The starting design was a 125-residue nanobody (VHH) set against a DUF1851 domain-containing protein from Stenotrophomonas. All three CDR loops touched the target, with the long CDR3 lying across its strands and along its C-terminal tail. The structures and changes in binding described here were all computed, and none was measured.

Target: MIDANTNHQMIPSTIHVQGLGELHIVGDRDTGWFAQGHLPAGDGTFFSIQMSEDGQLMAGVGFVMEQLSKLPVLQQYALDHLAAHFPVEASSGEGPLASEPEITFWELERWSMLFAEGRLPICYPYGVLVDFIGLTPVGYQDLSDAEEI

Starting nanobody: EVQLVESGGGLVQPGGSLTLSCAASGFDISIYATAWYRQAPGKKRELVAGIRRTGSTYYMDSVKGRFTISRDNAKNSVYLQMNSLRAEDTAVYYCATHIYYLDADIGLAEPKLLWGQGTLVTVSS

A model of the two together, with the target as the first chain:
């Protein structure tokens, strides 16, 4: 049971979602609620799905499963989108331009990949958010440009 | 509303230890990644360590093996345990997180960057 009256405490609640498994519900009324899980196969990639105030997933389970099943391809789409805006520069490191995405599904077919690691300068110091509609990257946000509050 | 508050800074001798705390209010710290940064006098802020929503952690090379970041969801707080402190660790330490608000017009996140006020760590003999 999530206690909506305490801002500093989250009592985890678990729901089973067919196709996605066991998800943990976290959050609060001011910043919103999310159902969180990991892919059962591969490296266990973390994903999060925004919930409505009524406790409903705001993205369809079939859509979420479809995107997660295609993550390696979609990650490459995100990298291609970033590479079109940033020249690849030889660096001391080897490895991908951006890696270790954190996945968040917002509503309908809108979702994002957050990269906090990689060789691209835009990954530092805060990371880069690549926004998708369906299978298509539609933009990116340099988190160092985020409005301070 | 939303706030991060750091504490635990102070004066310590080289080789000493401190634990910094970053307490969140107005939001659940576990739904976003949190990182510690530091700013020495006359320098730019630099990343020190971070903890992802998954709980996985990462560190800059200069602090790896000496600093440990952790999160206690029940206390809505993130901690930085600093051991084997050196003079070059002297800085104001900040915690920060990006809080995402859904932009209802486009249905995509609008990230906002939330900083704490900072806590001073001085390593001096």
């Amino acid at each position: 049971m999530i206690d909506a009256n305490t801002n500093h405490q989250m009592i985890p609640s678990t729901i089973h979602v067919q196709g996605l498994g066991e998800l943990h519900i976290v959050g609060d009324r001011d910043t919103g609620w999310f159902a969180q899980g990991h892919l059962p196969a591969g490296d266990g990639t973390f994903f999060s799905i925004q919930m409505s105030e009524d406790g409903q997933l705001m993205a369809g389970v079939g859509f979420v499963m479809e995107q997660l099943s295609k993550l390696p391809v979609l990650q490459q789409y995100a990298l291609d989108h970033l590479a079109a805006h940033f020249p690849v520069e030889a660096s001391s490191g080897e490895g991908p331009l951006a890696s270790e995405p954190e996945i968040t599904f917002w509503e309908l077919e809108r979702w994002s990949m957050l990269f906090a690691e990689g060789r691209l300068p835009i990954c530092y110091p805060y990371g880069v958010l690549v926004d998708f509609i369906g299978l298509t990257p539609v933009g990116y946000q340099d988190l160092s440009d985020a409005e301070e509050i | 509303e939303v706030q991060l508050v750091e504490s635990g800074g102070g004066l310590v001798q080289p080789g000493g230890s401190l634990t910094l705390s970053c307490a969140a209010s107005g939001f659940d710290i576990s739904i976003y990644a949190t990182a510690w940064y530091r700013q020495a006098p006359g320098k730019k802020r630099e990343l020190v360590a971070g903890i992802r929503r998954t709980g996985s952690t990462y560190y800059m090379d200069s602090v790896k093996g000496r600093f440990t970041i952790s999160r206690d969801n029940a206390k809505n707080s993130v901690y930085l345990q600093m051991n084997s402190l050196r003079a070059e660790d002297t800085a104001v330490y900040y915690c920060a997180t990006h809080i995402y608000y859904l932009d209802a017009d486009i249905g995509l996140a609008e990230p906002k960057l939330l900083w704490g006020q900072g806590t001073l760590v001085t390593v001096s003999s």

Numbering runs sequentially along each chain, not by an antibody scheme. CDR1 sat near target V26 to T31, while CDR2 paired its R52 and R53 with target E117 and E102. CDR3 covered target W106, Y126 and L143, then joined the tail through backbone hydrogen bonds to E147 and I149. Each trial was compared with the parent sequence, the best design up to that point.

Trial 1 combined I31→L, T34→S and S56→R and was predicted to be highly damaging. Binder I31 had rested against target V26, G27 and F34, while the other two positions had no lasting contact. The variant could not be placed reliably, leaving the loss unexplained.

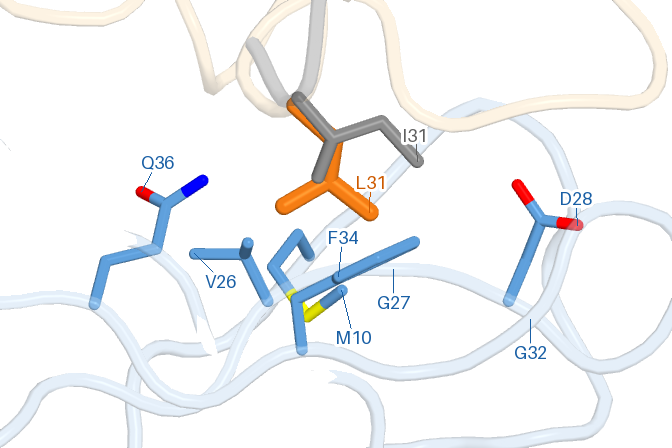
I31→L is overlaid on the parent's pose near target V26, G27 and F34, with the old side chain gray, the new one orange and target residues blue. In every panel, a dashed line is a polar contact in that particular model; the discussion ignores those that don't recur across predictions.

In trial 2, D28→E and L114→I weakened predicted binding. Binder D28 had hydrogen-bonded to target G27 and D28, whereas the longer glutamate only lay against target V26. Binder position 114 still touched target I149, so the lost bonds seem the likelier cause.

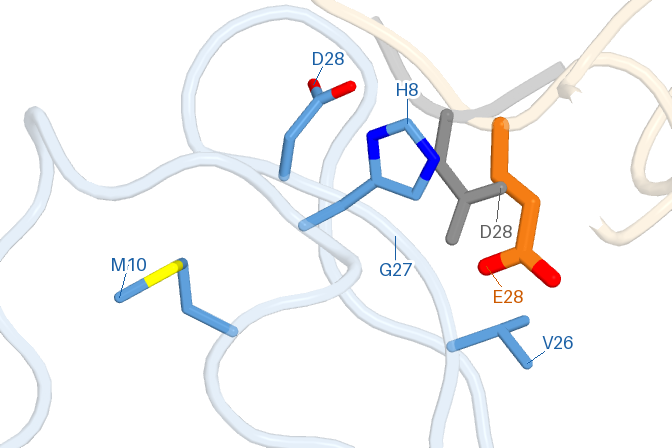
Binder D28→E is shown beside target V26, G27 and D28.

With R52→K, L102→D and P111→D, trial 3 scored far below the parent sequence. No dependable pose emerged. Binder L102 had touched target W106 and E107, and P111 had touched target Q141, L143 and A146, so the aspartates may have put negative charge on poorly suited surfaces.

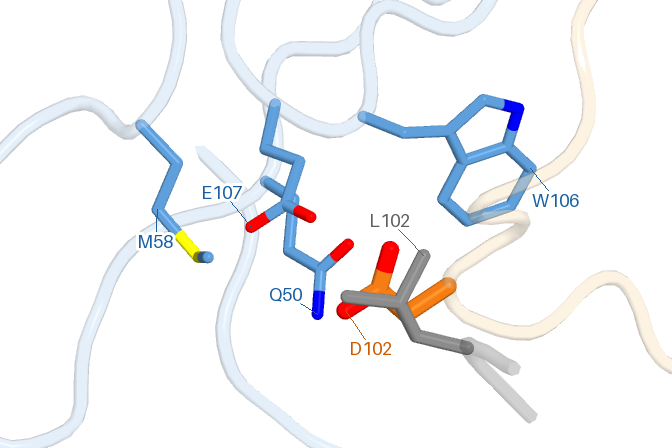
L102→D is overlaid on the parent's pose near target W106 and E107.

Trial 4 paired H98→A with L102→F and was predicted to be highly advantageous. Alanine gave up a hydrogen bond to the target L143 backbone but still touched Y126 and L143, and binder A33 and A35 gained contact with target Y126 and P125. Phenylalanine kept target W106 and E107 and also reached R110. The smaller residue at 98 may have let the target loop settle closer, though neither mutation was tested alone. Both were carried forward.

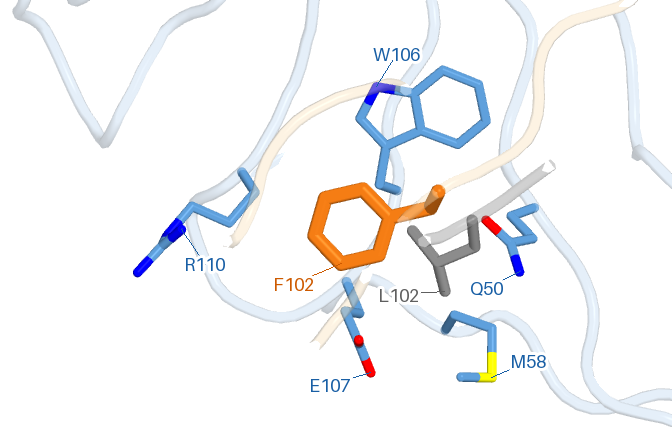
L102→F is shown with target W106, E107 and R110.

R53→H and A98→L, in trial 5, underperformed in silico. Histidine stayed against target F46 but replaced the salt bridge to E102 with a hydrogen bond. Leucine touched the same target residues as alanine had. Lost charge pairing or added bulk could account for the result.

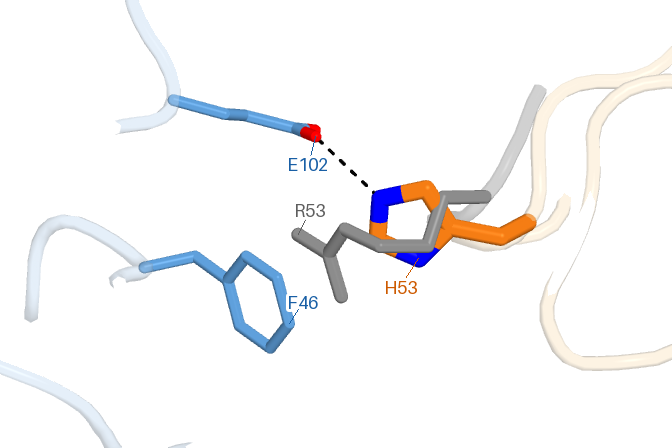
R53→H is shown with target F46 and E102.

Trial 6 introduced R52→Y, I99→L and Y101→H, and predicted binding was much weaker. Tyrosine at 52 touched target A116 and Y126 but lacked arginine's salt bridge to E117 and hydrogen bond to the A116 backbone, probably a costly exchange. Leucine only grazed target T31, while histidine kept that contact.

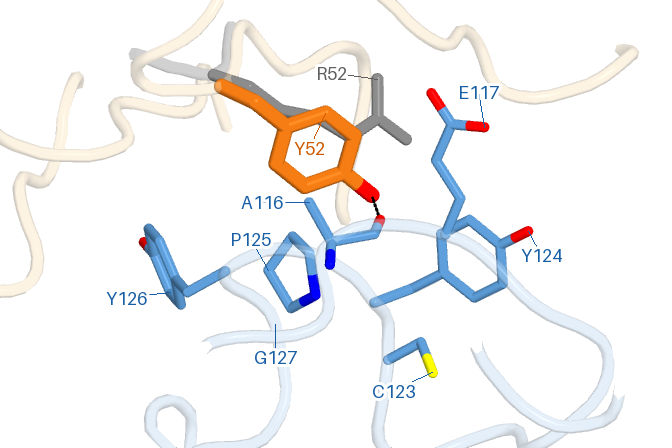
R52→Y is shown among target A116, E117, Y124 and Y126.

The trial 7 mutations, R53→N and G107→E, were predicted to be deleterious. Asparagine hydrogen-bonded to target E102 but lost the salt bridge and the contact with F46. Glutamate formed a salt bridge with target R110 in place of glycine's backbone hydrogen bond, apparently without making up the difference.

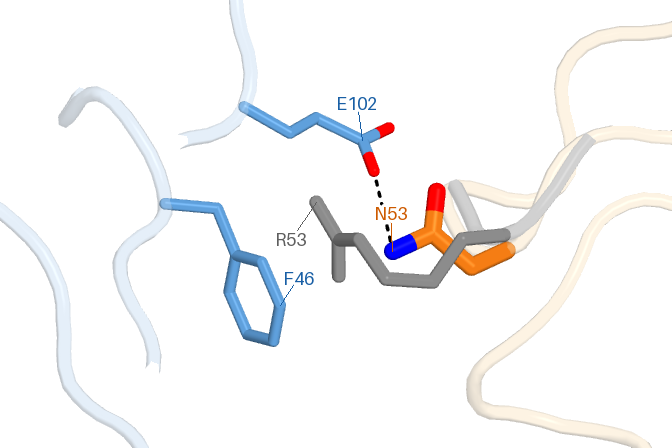
R53→N is shown beside target F46 and E102.

Trial 8, Y100→L with P111→I, scored below the parent sequence. Position 100 kept target W106 but exchanged target L114 and L143 for L129. Isoleucine at 111 also reached target L129, keeping L143 but leaving Q141 and A146. Proline's ring may have held this stretch in a shape that isoleucine could not.

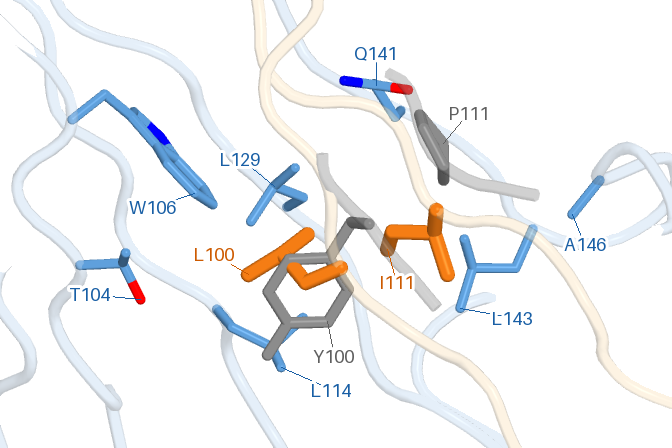
Y100→L and P111→I are shown with target W106, L129, Q141, L143 and A146.

In trial 9, R52→K, S56→R and Y58→N outperformed the parent sequence in silico. Lysine preserved the bonds to target E117 and the A116 backbone, and lay against P125 and Y126 instead of Y124. Arginine at 56 added another salt bridge to target E117, while asparagine only brushed target Y124 and P125. The added charge pairing plausibly helped, and all three mutations were kept. R52→K and S56→R had each appeared in a losing combination, showing how little a group's result may say about one member.

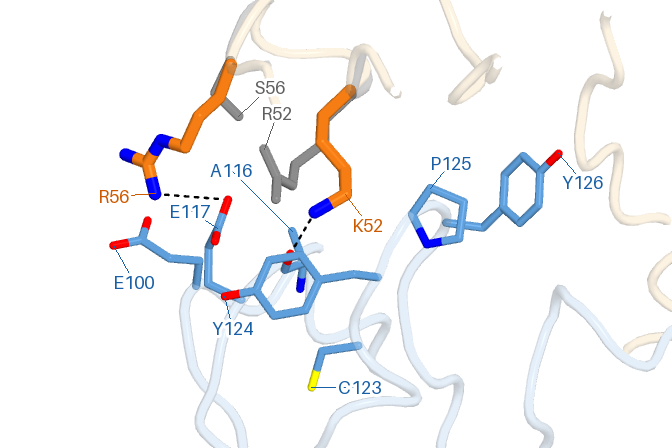
R52→K and S56→R are shown with target A116, E117, P125 and Y126.

Trial 10 made A98→Y and A109→P, a pair predicted to be severely damaging. Tyrosine added bulk against target Y126 and L143 without finding new partners. Proline stayed on target W106, but the backbone hydrogen bond to Q141 disappeared, as might be expected of a residue with no amide hydrogen.

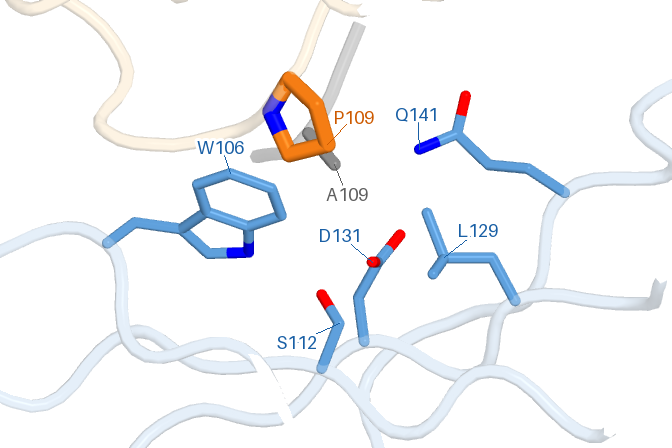
A109→P is shown with target W106, L129, D131 and Q141.

I31→L, Y100→V and I106→T gave stronger predicted binding in trial 11. Leucine kept target V26, valine kept target W106 while leaving L114 and L143, and threonine lightly touched target R110. These contacts alone do not explain the gain. A shift in fit may, since binder K52 gained a hydrogen bond to the target C123 backbone, and binder A109 gained contact with target L129 and a backbone hydrogen bond to D131. All three mutations entered the parent sequence.

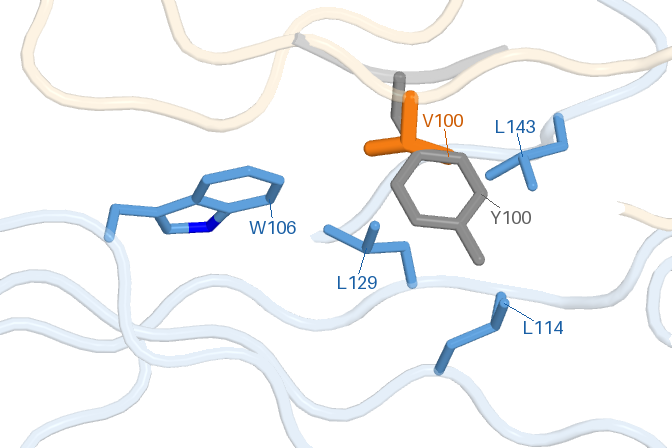
Y100→V is shown with target W106, L114, L129 and L143.

Trial 12 tested A98→V, Y101→M and P111→V, and it underperformed badly in silico. Positions 98 and 101 kept their target partners, but valine at 111 lost target Q141. Crowding at 98 and loss of proline's rigidity are both possible causes.

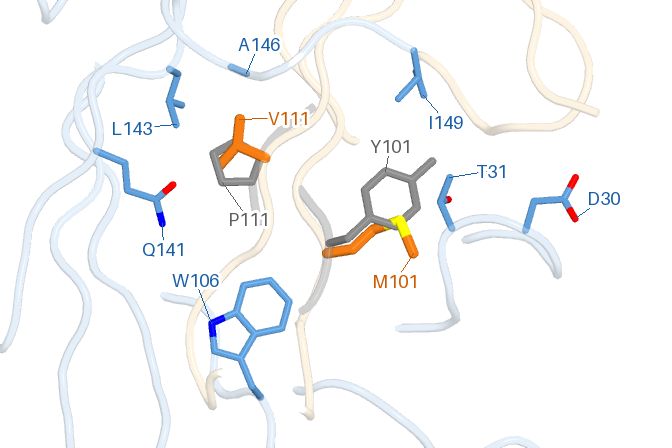
P111→V and Y101→M are shown with target T31, Q141, L143 and A146.

After R53→Y, Y101→D and P111→T in trial 13, predicted binding was far weaker. Tyrosine still lay against target F46 and E102, without the salt bridge. Aspartate left target T31, and threonine lost target Q141. Binder K52 also lost its bonds to target E117 and C123, suggesting a wider disturbance of CDR2.

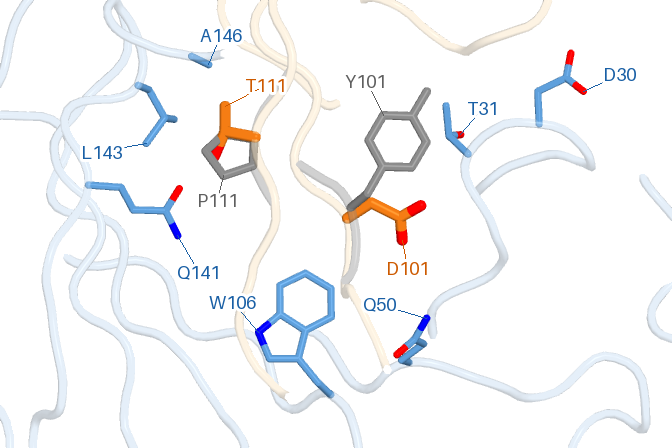
P111→T and Y101→D are shown with target T31, Q50, W106, Q141 and L143.

Trial 14 brought Y101→V, F102→L and D105→E, together predicted to be neutral. Valine kept target T31, and position 105 still had no lasting contact. Leucine kept target W106 and traded E107 and R110 for Q50. This tolerance hints that H98→A mattered more than L102→F in trial 4, although the backgrounds differed. The parent sequence stayed unchanged.

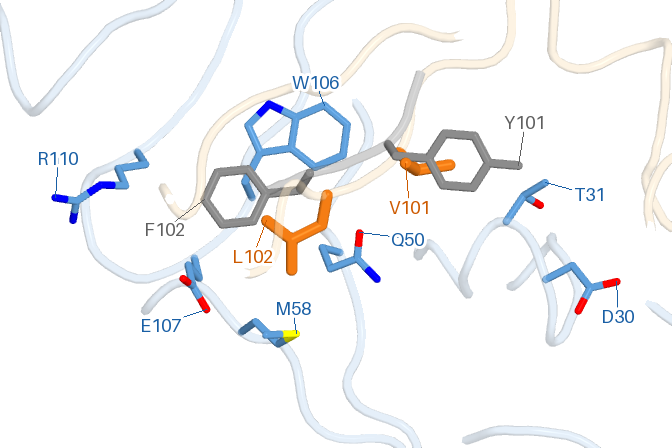
F102→L and Y101→V are shown with target T31, Q50, W106, E107 and R110.

G50→M, R56→K and A109→L were predicted to be strongly deleterious in trial 15. Methionine made fuller contact with target P125, while binder K52 lost contact with target C123, P125 and Y126, perhaps because it was displaced. Lysine at 56 paired with target E100 instead of E117. Leucine touched target D131 but lost the backbone hydrogen bond to it.

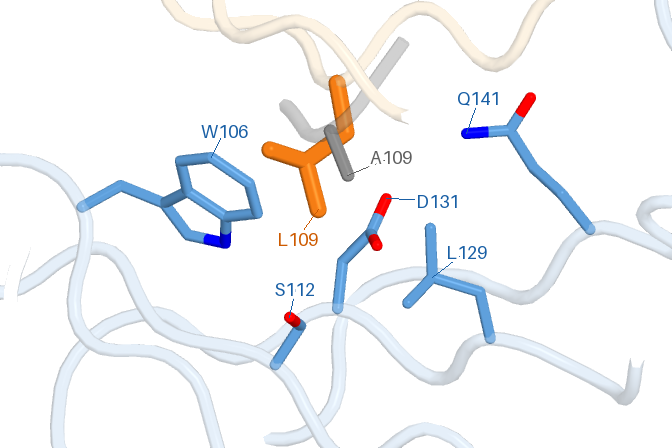
A109→L is shown among target W106, L129, D131 and Q141.

Trial 16 combined A33→V, T34→N and F102→W and scored below the parent sequence. Valine remained on target Y126, asparagine lost a faint contact with it, and tryptophan added target Q50. Binder K52 again lost target C123 and P125, which may have outweighed the extra packing.

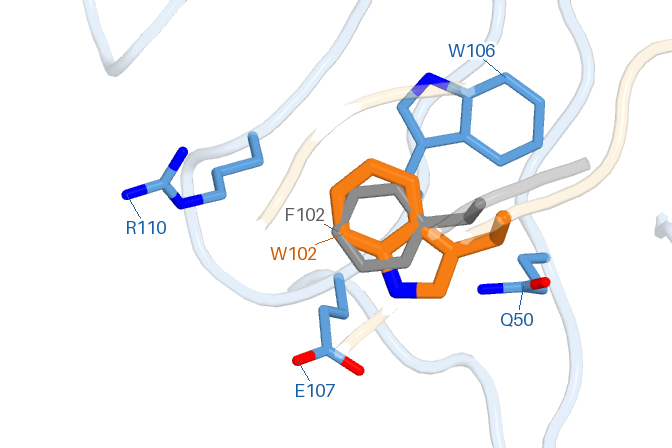
F102→W is shown with target Q50, W106, E107 and R110.

The best design was that of trial 11, carrying I31→L, R52→K, S56→R, Y58→N, H98→A, Y100→V, L102→F and I106→T. Its predicted binding was far stronger than that of the starting design, and its interface was modelled with confidence.

Best design: EVQLVESGGGLVQPGGSLTLSCAASGFDISLYATAWYRQAPGKKRELVAGIKRTGRTNYMDSVKGRFTISRDNAKNSVYLQMNSLRAEDTAVYYCATAIVYFDADTGLAEPKLLWGQGTLVTVSS

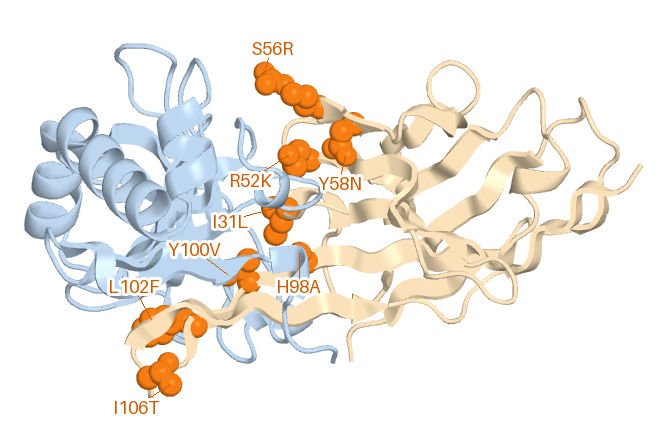
The whole complex is shown with the target pale blue, the binder pale orange and side chains that differ from the start as orange spheres.

Against this target, the predictions favor a positively charged CDR2, with binder K52 and R56 facing target E117, and binder R53 lying on target F46 while pairing with E102. In CDR3 they favor small residues at close contacts: A98 against target Y126 and L143, and A109 with its backbone bonded to target D131 and Q141. They also favor P111 beside target Q141, L143 and A146, and hydrophobic side chains at binder 100 and 102 over target W106. The backbone pairing of binder L113 with the target's tail was present in both the starting and best designs, though that position was never mutated.

The predictions disfavor removing the positive charge at binder 52 or 53, enlarging 98 or 109, replacing P111, and possibly adding bulk at 33 or 50 beside target P125 and Y126. Every trial changed several positions, so each of these preferences remains an inference from combinations.